Antibody Fv designs against an Azospirillum EfeO-type cupredoxin-like domain-containing protein

Target sequence: MSAAASPTLAGDDPSFIIEFNDGTMSPQRLEVPADTRFELRLVNKGRTPAEFESLPLRKEKVLAPESESFMVIKGLDPGEYPFFDDFHPEAPPAVLVAK

Starting Fv, with heavy (H:) and light (L:) chains each numbered sequentially: VH: DVQLQESGPSLVKPSQTLSLTCSVTGDSISSGLWSWIRKFPGNRLEYMGYVLSVDIAGYNPSLKSRISITRDTSKNQYYLDLNSVTTEDTATYYCANLQNGYWGQGTLVTVSA VL: DIVLTQSPATLSVTPGNSVSLSCRASQSINNRLHWYQQKSHESPRLLIKYANFLLSGIPSRFSGSGSGTDFTLSINSVETEDFGMYFCQQRSPFSWTFGGGTKLEIK

The two are predicted to dock like this:
Amino acid sequence: MSAAASPTLAGDDPSFIIEFNDGTMSPQRLEVPADTRFELRLVNKGRTPAEFESLPLRKEKVLAPESESFMVIKGLDPGEYPFFDDFHPEAPPAVLVAK
Amino acid sequence: DVQLQESGPSLVKPSQTLSLTCSVTGDSISSGLWSWIRKFPGNRLEYMGYVLSVDIAGYNPSLKSRISITRDTSKNQYYLDLNSVTTEDTATYYCANLQNGYWGQGTLVTVSA
Amino acid sequence: DIVLTQSPATLSVTPGNSVSLSCRASQSINNRLHWYQQKSHESPRLLIKYANFLLSGIPSRFSGSGSGTDFTLSINSVETEDFGMYFCQQRSPFSWTFGGGTKLEIK
Repeated sequence: MSAAASPTLAGDDPSFIIEFNDGTMSPQRLEVPADTRFELRLVNKGRTPAEFESLPLRKEKVLAPESESFMVIKGLDPGEYPFFDDFHPEAPPAVLVAK
Repeated sequence: DVQLQESGPSLVKPSQTLSLTCSVTGDSISSGLWSWIRKFPGNRLEYMGYVLSVDIAGYNPSLKSRISITRDTSKNQYYLDLNSVTTEDTATYYCANLQNGYWGQGTLVTVSA
Repeated sequence: DIVLTQSPATLSVTPGNSVSLSCRASQSINNRLHWYQQKSHESPRLLIKYANFLLSGIPSRFSGSGSGTDFTLSINSVETEDFGMYFCQQRSPFSWTFGGGTKLEIK
């Protein structure tokens, strides 16, 4: 029996977008499903570096100017998960809301 | 597991360029922020600068006229060049990914005639 | 430049006792203060970020507190493996600086 690699046929995870732009983050509140794996697409539209950093998620990713990246978040308990941009510390933090 | 390892000369003469390599395994340097830090005799640490996943680097202003940090993603390595060294540049040099807390073992570089 | 002043420079302690290490910033840095440990012949290890967030795998006897300009690293019931250098660090987009360190040594 051959162990051939097959294409992944699983349905797509829900995908959500956070945009950074030289000290702004959009949206400021992002609703995501609780207890569900999802993809988080991070897009830096600015001309300066940005960072997604969330202490409660224990996740961070640095974004070069005019770039994007992705992360997968595995099932979150319901609640709020603040995140901030450490390259723009004067910007108000934003939040993921799992429900 | 992510591992960082510094390599390069242990002795450099004044006025020469100090060139070091950081080899990274277990993660790709094509993304993230990759740094150089040094520790002087007497245990003072100095952040030197970083390179990002594109051709963007940031440098400590005290070093900006003589430092260059570059990368080669095909080799998964990044580099430090420090020009015009003096004996005051004698230190243990570390490569690091500070956001994730990964550091190399450090390499002592002595600048001496 | 933001200057971080650590005190004391050397702290002698008998294992089992508790200690507090101080880091003072020359201007407010809110909670953007990080703590590292460096044992002899090892690289620095991040213990705590953002003043009080303990990293995974770091023993719970370590804790951090403070905000603004005054920060403290506390070690409850020091163990022999804890001796070494402790550094605080601040990170701003244009200047990342370290304190001068505190040497924790056996009394």

All structures and binding outcomes here were predicted by computation rather than measured.

1. L:Pro93Gln changed a CDR-L3 proline that rested against target Phe87 and Pro89. Predicted binding was weaker than for the starting design, which remained the running best. The new design could not be placed reliably on the target. A flexible, polar glutamine may have suited those two nonpolar rings less well than the compact proline did.

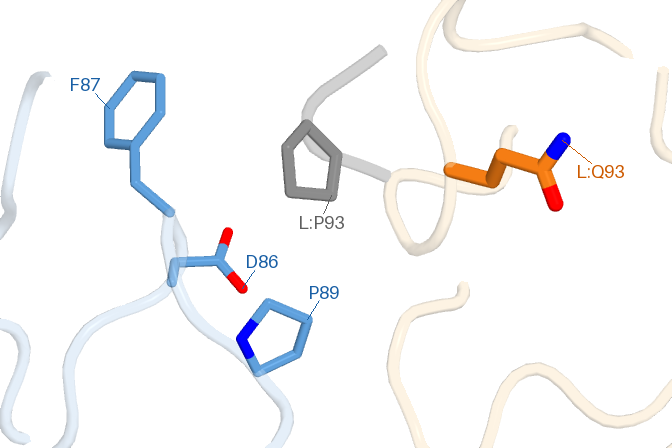
L:Pro93Gln overlaid on the earlier pose, with the old side chain gray, the new one orange and target Asp86, Phe87 and Pro89 blue. Here and below, any dashes link polar atoms that lie close in one sampled model; the text goes by what most predictions agree on, which may be fewer bonds.

2. H:Asn100Lys put a positive charge in CDR-H3, where the asparagine had only grazed target Glu60. The change reduced predicted binding. No dependable binding geometry emerged, so the cause stayed unclear, but a nearby acid was evidently not enough to make lysine useful.

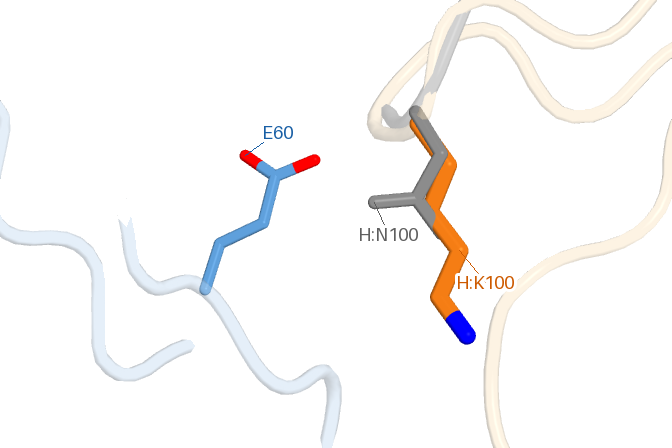
H:Asn100Lys beside target Glu60.

3. H:Leu52Thr shortened a CDR-H2 side chain that lay against target Pro49 and Ala64. Predicted binding was much weaker, and the model of the complex became uncertain. The smaller, more polar threonine probably could not cover this nonpolar patch as leucine had.

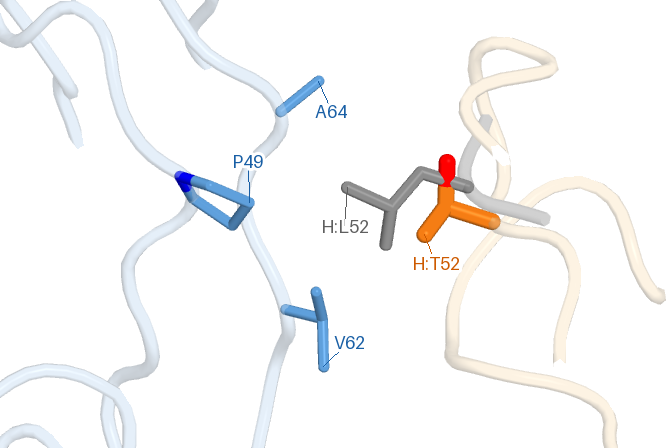
H:Leu52Thr with target Pro49, Val62 and Ala64.

4. L:Tyr50Arg, L:Leu54Phe and L:Leu55Arg were made together in CDR-L2. The tyrosine had hydrogen-bonded to target Glu53 and Asp86 and packed against both, as well as target Leu55 and Phe84. The two binder leucines had only brushed target Arg58. Predicted binding was greatly reduced, with no trustworthy pose to inspect. Losing the tyrosine's ring and hydroxyl was a plausible cause, even with arginine offered to two acids, but the three changes were not separated.

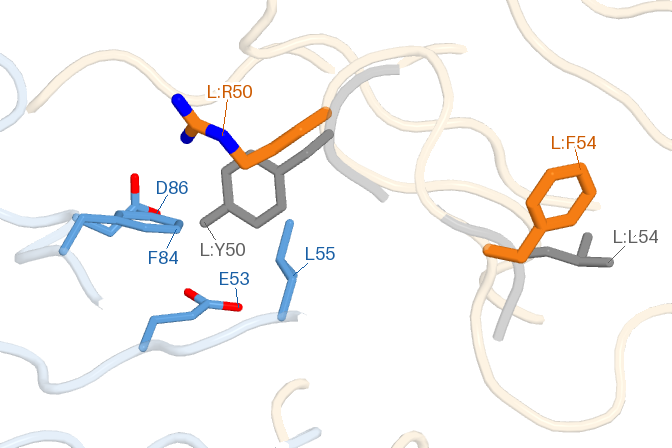
L:Tyr50Arg and L:Leu54Phe overlaid on the earlier pose, with target Glu53, Leu55, Phe84 and Asp86.

5. This design combined H:Leu33Val, H:Asn100Lys and L:Phe53Tyr. The CDR-H1 leucine had contacted target Val62 and Phe87, the asparagine had grazed target Glu60, and the CDR-L2 phenylalanine had leaned on target Leu55 and Arg58. Predicted binding came out weaker, and the Fv's placement was unresolved. The lysine had already been unfavorable alone, so the effects of the shorter valine and the added hydroxyl could not be judged.

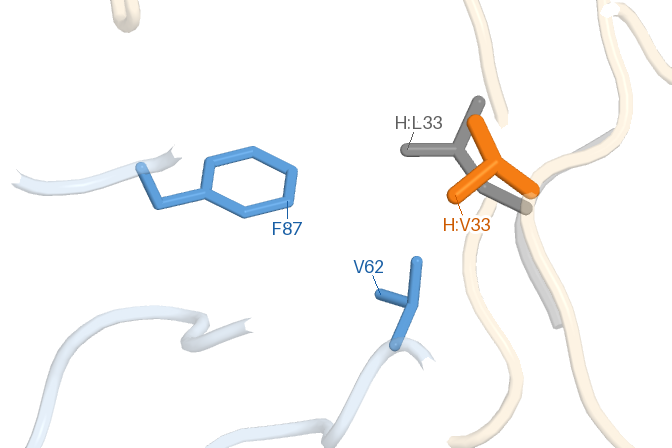
H:Leu33Val overlaid on the earlier pose, with target Val62 and Phe87.

6. H:Leu33Ile exchanged the leucine touching target Val62 and Phe87 for its isomer. Predicted binding was reduced. The contacts could not be modelled with confidence, but since size and hydrophobicity were preserved, shape probably mattered: isoleucine branches closer to the backbone and may have fitted less well.

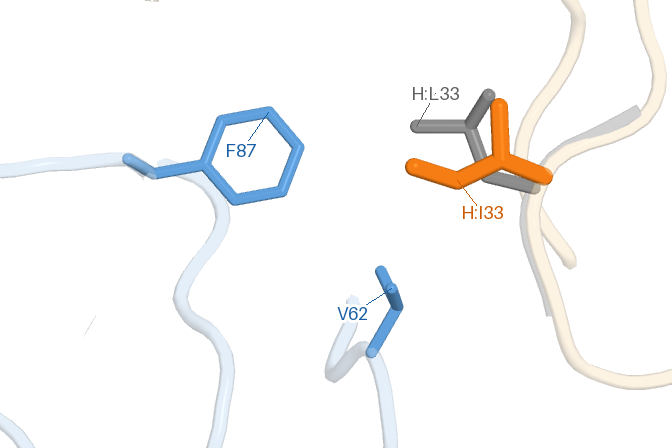
H:Leu33Ile with target Val62 and Phe87.

7. L:Pro93Glu introduced an acid where the proline had met target Phe87 and Pro89. The design had much weaker predicted binding and no reliable pose. A charge beside nonpolar rings, with target Asp86 also nearby, might explain why glutamate cost more than neutral glutamine had.

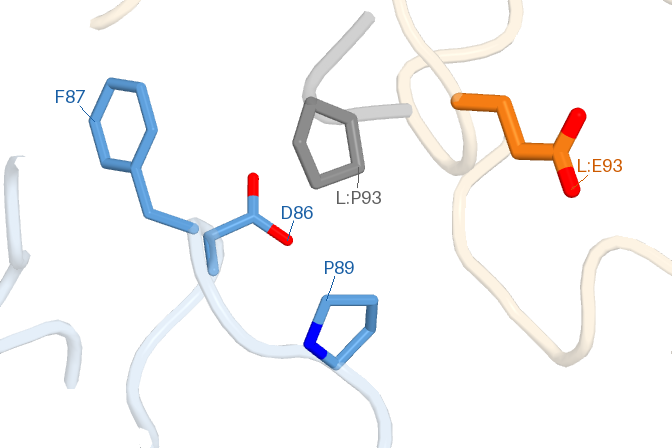
L:Pro93Glu overlaid on the earlier pose, with target Asp86, Phe87 and Pro89.

8. H:Ser31Glu introduced an acid in CDR-H1, where the serine had made no consistent contact with the target. Predicted binding was greatly improved, and this design became the running best. The glutamate formed a salt bridge with target Lys61 and a hydrogen bond to target Ser69. Its length and charge apparently let it engage partners beyond the serine's reach.

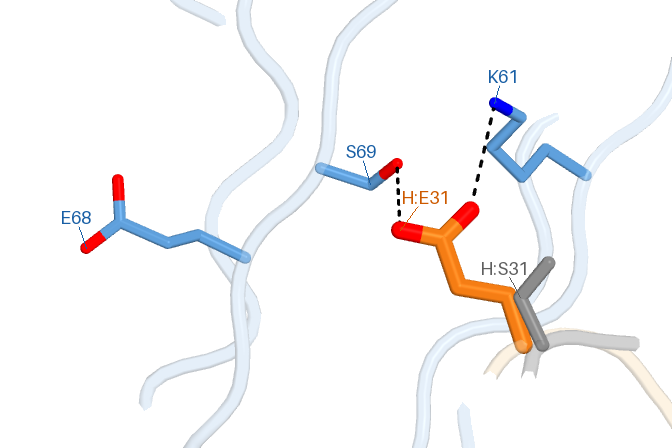
H:Ser31Glu with target Lys61, Glu68 and Ser69.

9. H:Ser53Thr, L:Leu55Glu and L:Phe94Ser came together. The CDR-H2 serine had lightly touched target Ala64, the CDR-L2 leucine had brushed target Arg58, and the CDR-L3 phenylalanine had lacked a lasting target contact. Predicted binding was stronger, so all three changes joined the running best. Contacts at these positions stayed marginal or absent and did not explain the gain. Attraction between L:Glu55 and target Arg58 was possible, but no single change could be credited.

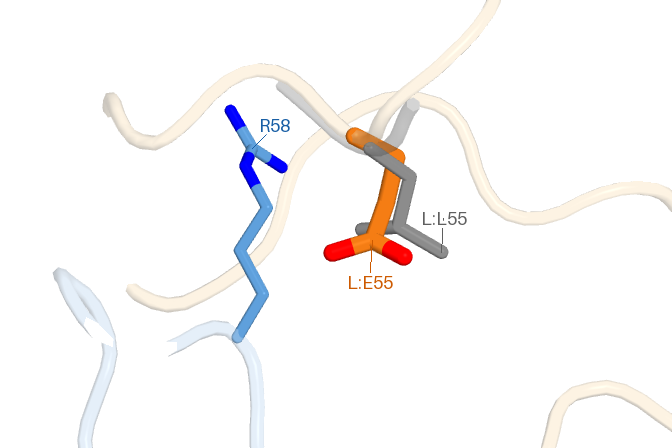
L:Leu55Glu beside target Arg58.

10. L:Pro93Asp replaced the CDR-L3 proline, which in the running best lay against target Pro89 alone. This change weakened predicted binding. The aspartate found no steady partner on the target. Taken with glutamine and glutamate, it suggested that proline's nonpolar contact, its restraint on the loop, or both were hard to replace with a polar side chain.

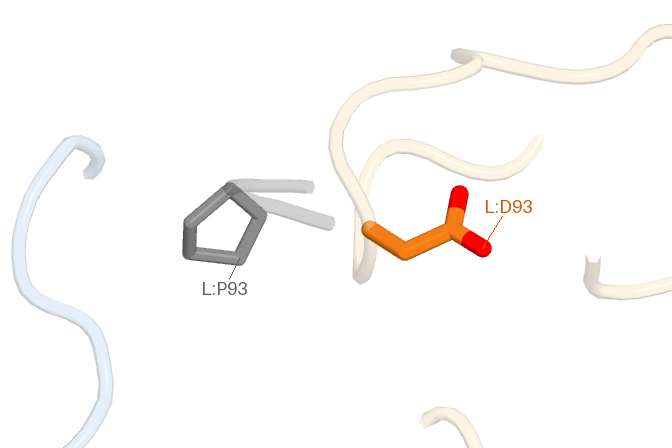
L:Pro93Asp with the old binder overlaid on the new pose and no target residue near enough to draw.

11. H:Leu52Glu, L:Ser56Ala and L:Pro93Glu were combined. The leucine had covered target Pro49 and Ala64, the CDR-L2 serine had just reached target Arg58, and the proline had touched target Pro89. Predicted binding was sharply reduced, and no convincing complex was obtained. Placing charges at two nonpolar contacts was a likely cause, consistent with designs 3 and 7, though each change's share was unknown.

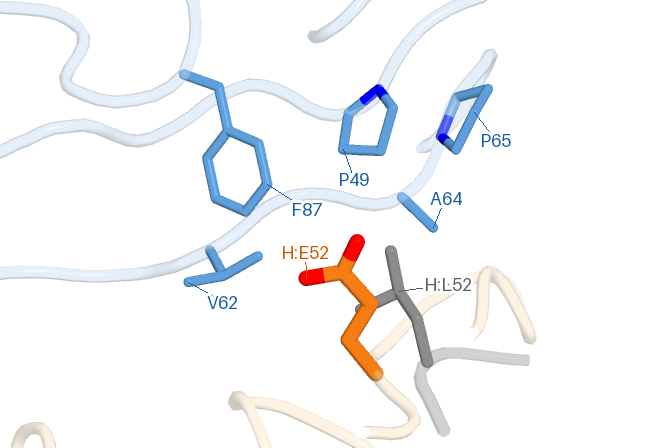
H:Leu52Glu overlaid on the earlier pose, with target Pro49, Val62, Ala64, Pro65 and Phe87.

12. H:Ile56Trp enlarged a CDR-H2 side chain that sat against target Pro65. Predicted binding improved, and the tryptophan was carried into the running best. It kept the contact with target Pro65 and added target Thr48 and Pro49. The broad indole probably helped by spanning two target loops, and aromatic faces generally pair well with proline rings.

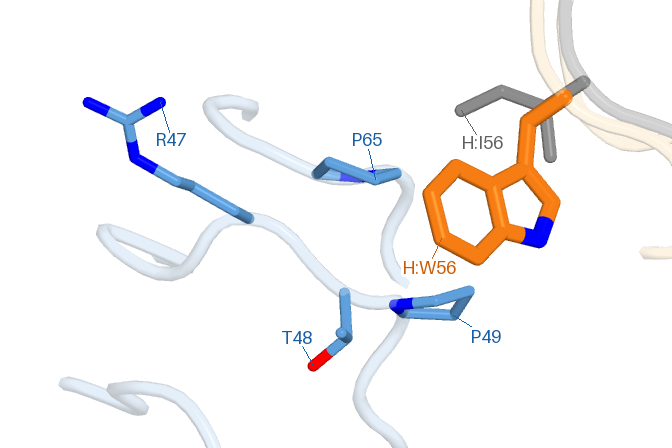
H:Ile56Trp with target Arg47, Thr48, Pro49 and Pro65.

13. H:Asp55Ala removed a CDR-H2 charge that had no persistent target contact. Predicted binding was essentially unchanged, and the running best kept its aspartate. Alanine did not engage the target either, suggesting that this side chain contributed little to the interface.

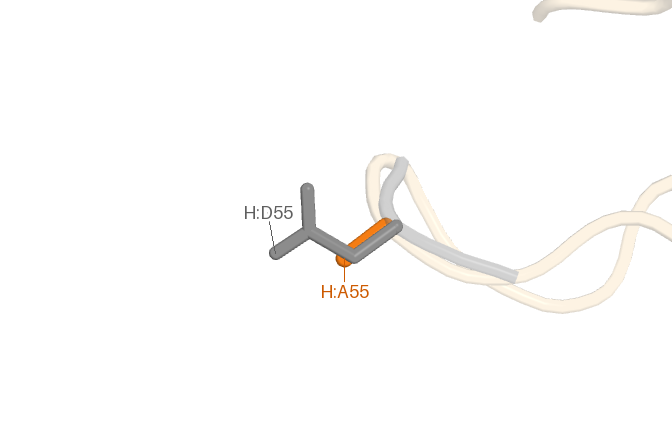
H:Asp55Ala, with no target residue near enough to draw.

14. H:Glu31Ser, H:Trp56Ile and L:Ser94Phe restored three starting residues. The glutamate had bonded to target Lys61 and Ser69, the tryptophan had covered target Thr48, Pro49 and Pro65, and the serine had no regular target partner. Predicted binding was much weaker, and the running best stood. H:Ser31 lost both polar interactions, H:Ile56 reached only target Pro65, and L:Phe94 made no stable contact. The heavy-chain losses probably mattered, since designs 8 and 12 had isolated those positions, while the role of L:Ser94 remained open.

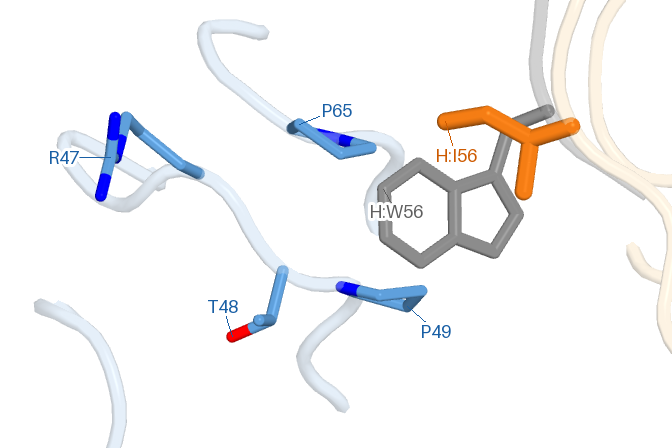
H:Trp56Ile with target Arg47, Thr48, Pro49 and Pro65.

15. L:Ser92Thr added a methyl group to a CDR-L3 residue with no sustained target contact. Predicted binding stayed about the same, and the change was not kept. Threonine also made no steady contact, which likely explained the tolerance.

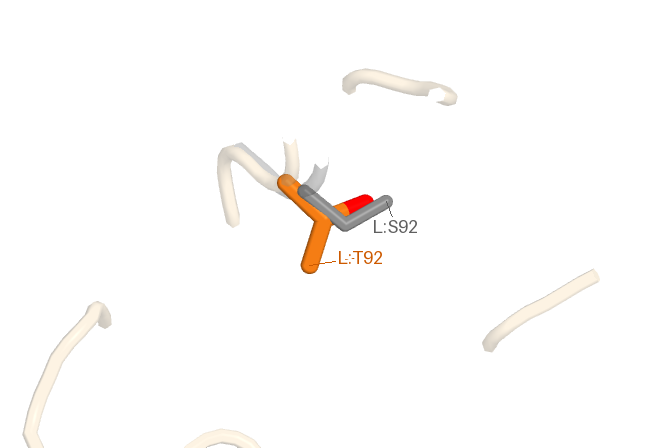
L:Ser92Thr, with no target residue close enough to show.

The best design overall was design 12, which carried H:Ser31Glu, H:Ser53Thr, H:Ile56Trp, L:Leu55Glu and L:Phe94Ser. Its predicted binding was much stronger than that of the starting Fv, and its interface was modelled with confidence.

Final sequences: VH: DVQLQESGPSLVKPSQTLSLTCSVTGDSISEGLWSWIRKFPGNRLEYMGYVLTVDWAGYNPSLKSRISITRDTSKNQYYLDLNSVTTEDTATYYCANLQNGYWGQGTLVTVSA VL: DIVLTQSPATLSVTPGNSVSLSCRASQSINNRLHWYQQKSHESPRLLIKYANFLESGIPSRFSGSGSGTDFTLSINSVETEDFGMYFCQQRSPSSWTFGGGTKLEIK

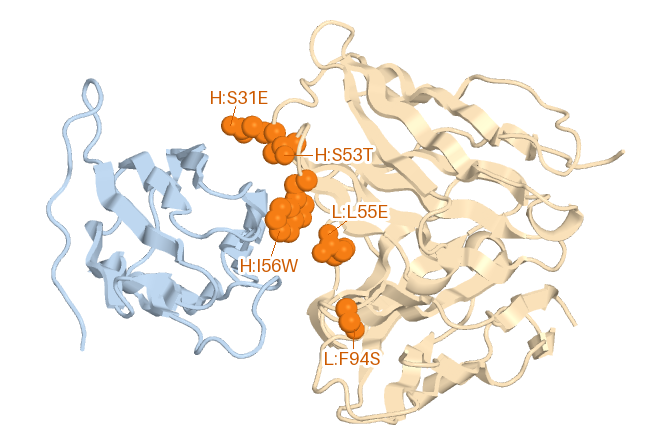
The whole final complex, with the target pale blue, the binder pale orange and side chains that differ from the start as orange spheres.

On the heavy chain, the predictions favored well-fitted nonpolar contacts alongside a complementary charge. H:Leu33 met target Val62 and Phe87, H:Leu52 covered target Pro49, Val62 and Ala64, and the large aromatic H:Trp56 spanned target Thr48, Pro49 and Pro65. The acidic H:Glu31 reached target Lys61 and Ser69. H:Gln99, which was never varied, lay against target Glu60 and Val62.

On the light chain, the favored design met the target's acids with basic and hydrogen-bonding groups: L:Arg32 paired with target Asp86, framework L:Lys49 paired with target Glu53, and L:Tyr50 bonded to both acids. Target Arg58 was held by the ring of L:Phe53 and by hydrogen bonds from L:Ser56 and the L:Leu54 backbone. None of these residues was changed alone, so their value was inferred mainly from contacts. L:Pro93, against target Pro89, was preferred to every replacement tried.

The predictions argued against polar or acidic replacements for H:Leu52 and L:Pro93, isoleucine in place of H:Leu33, and lysine in place of H:Asn100. They favored preserving the existing packing while lengthening side chains that could reach a suitable new partner on the target.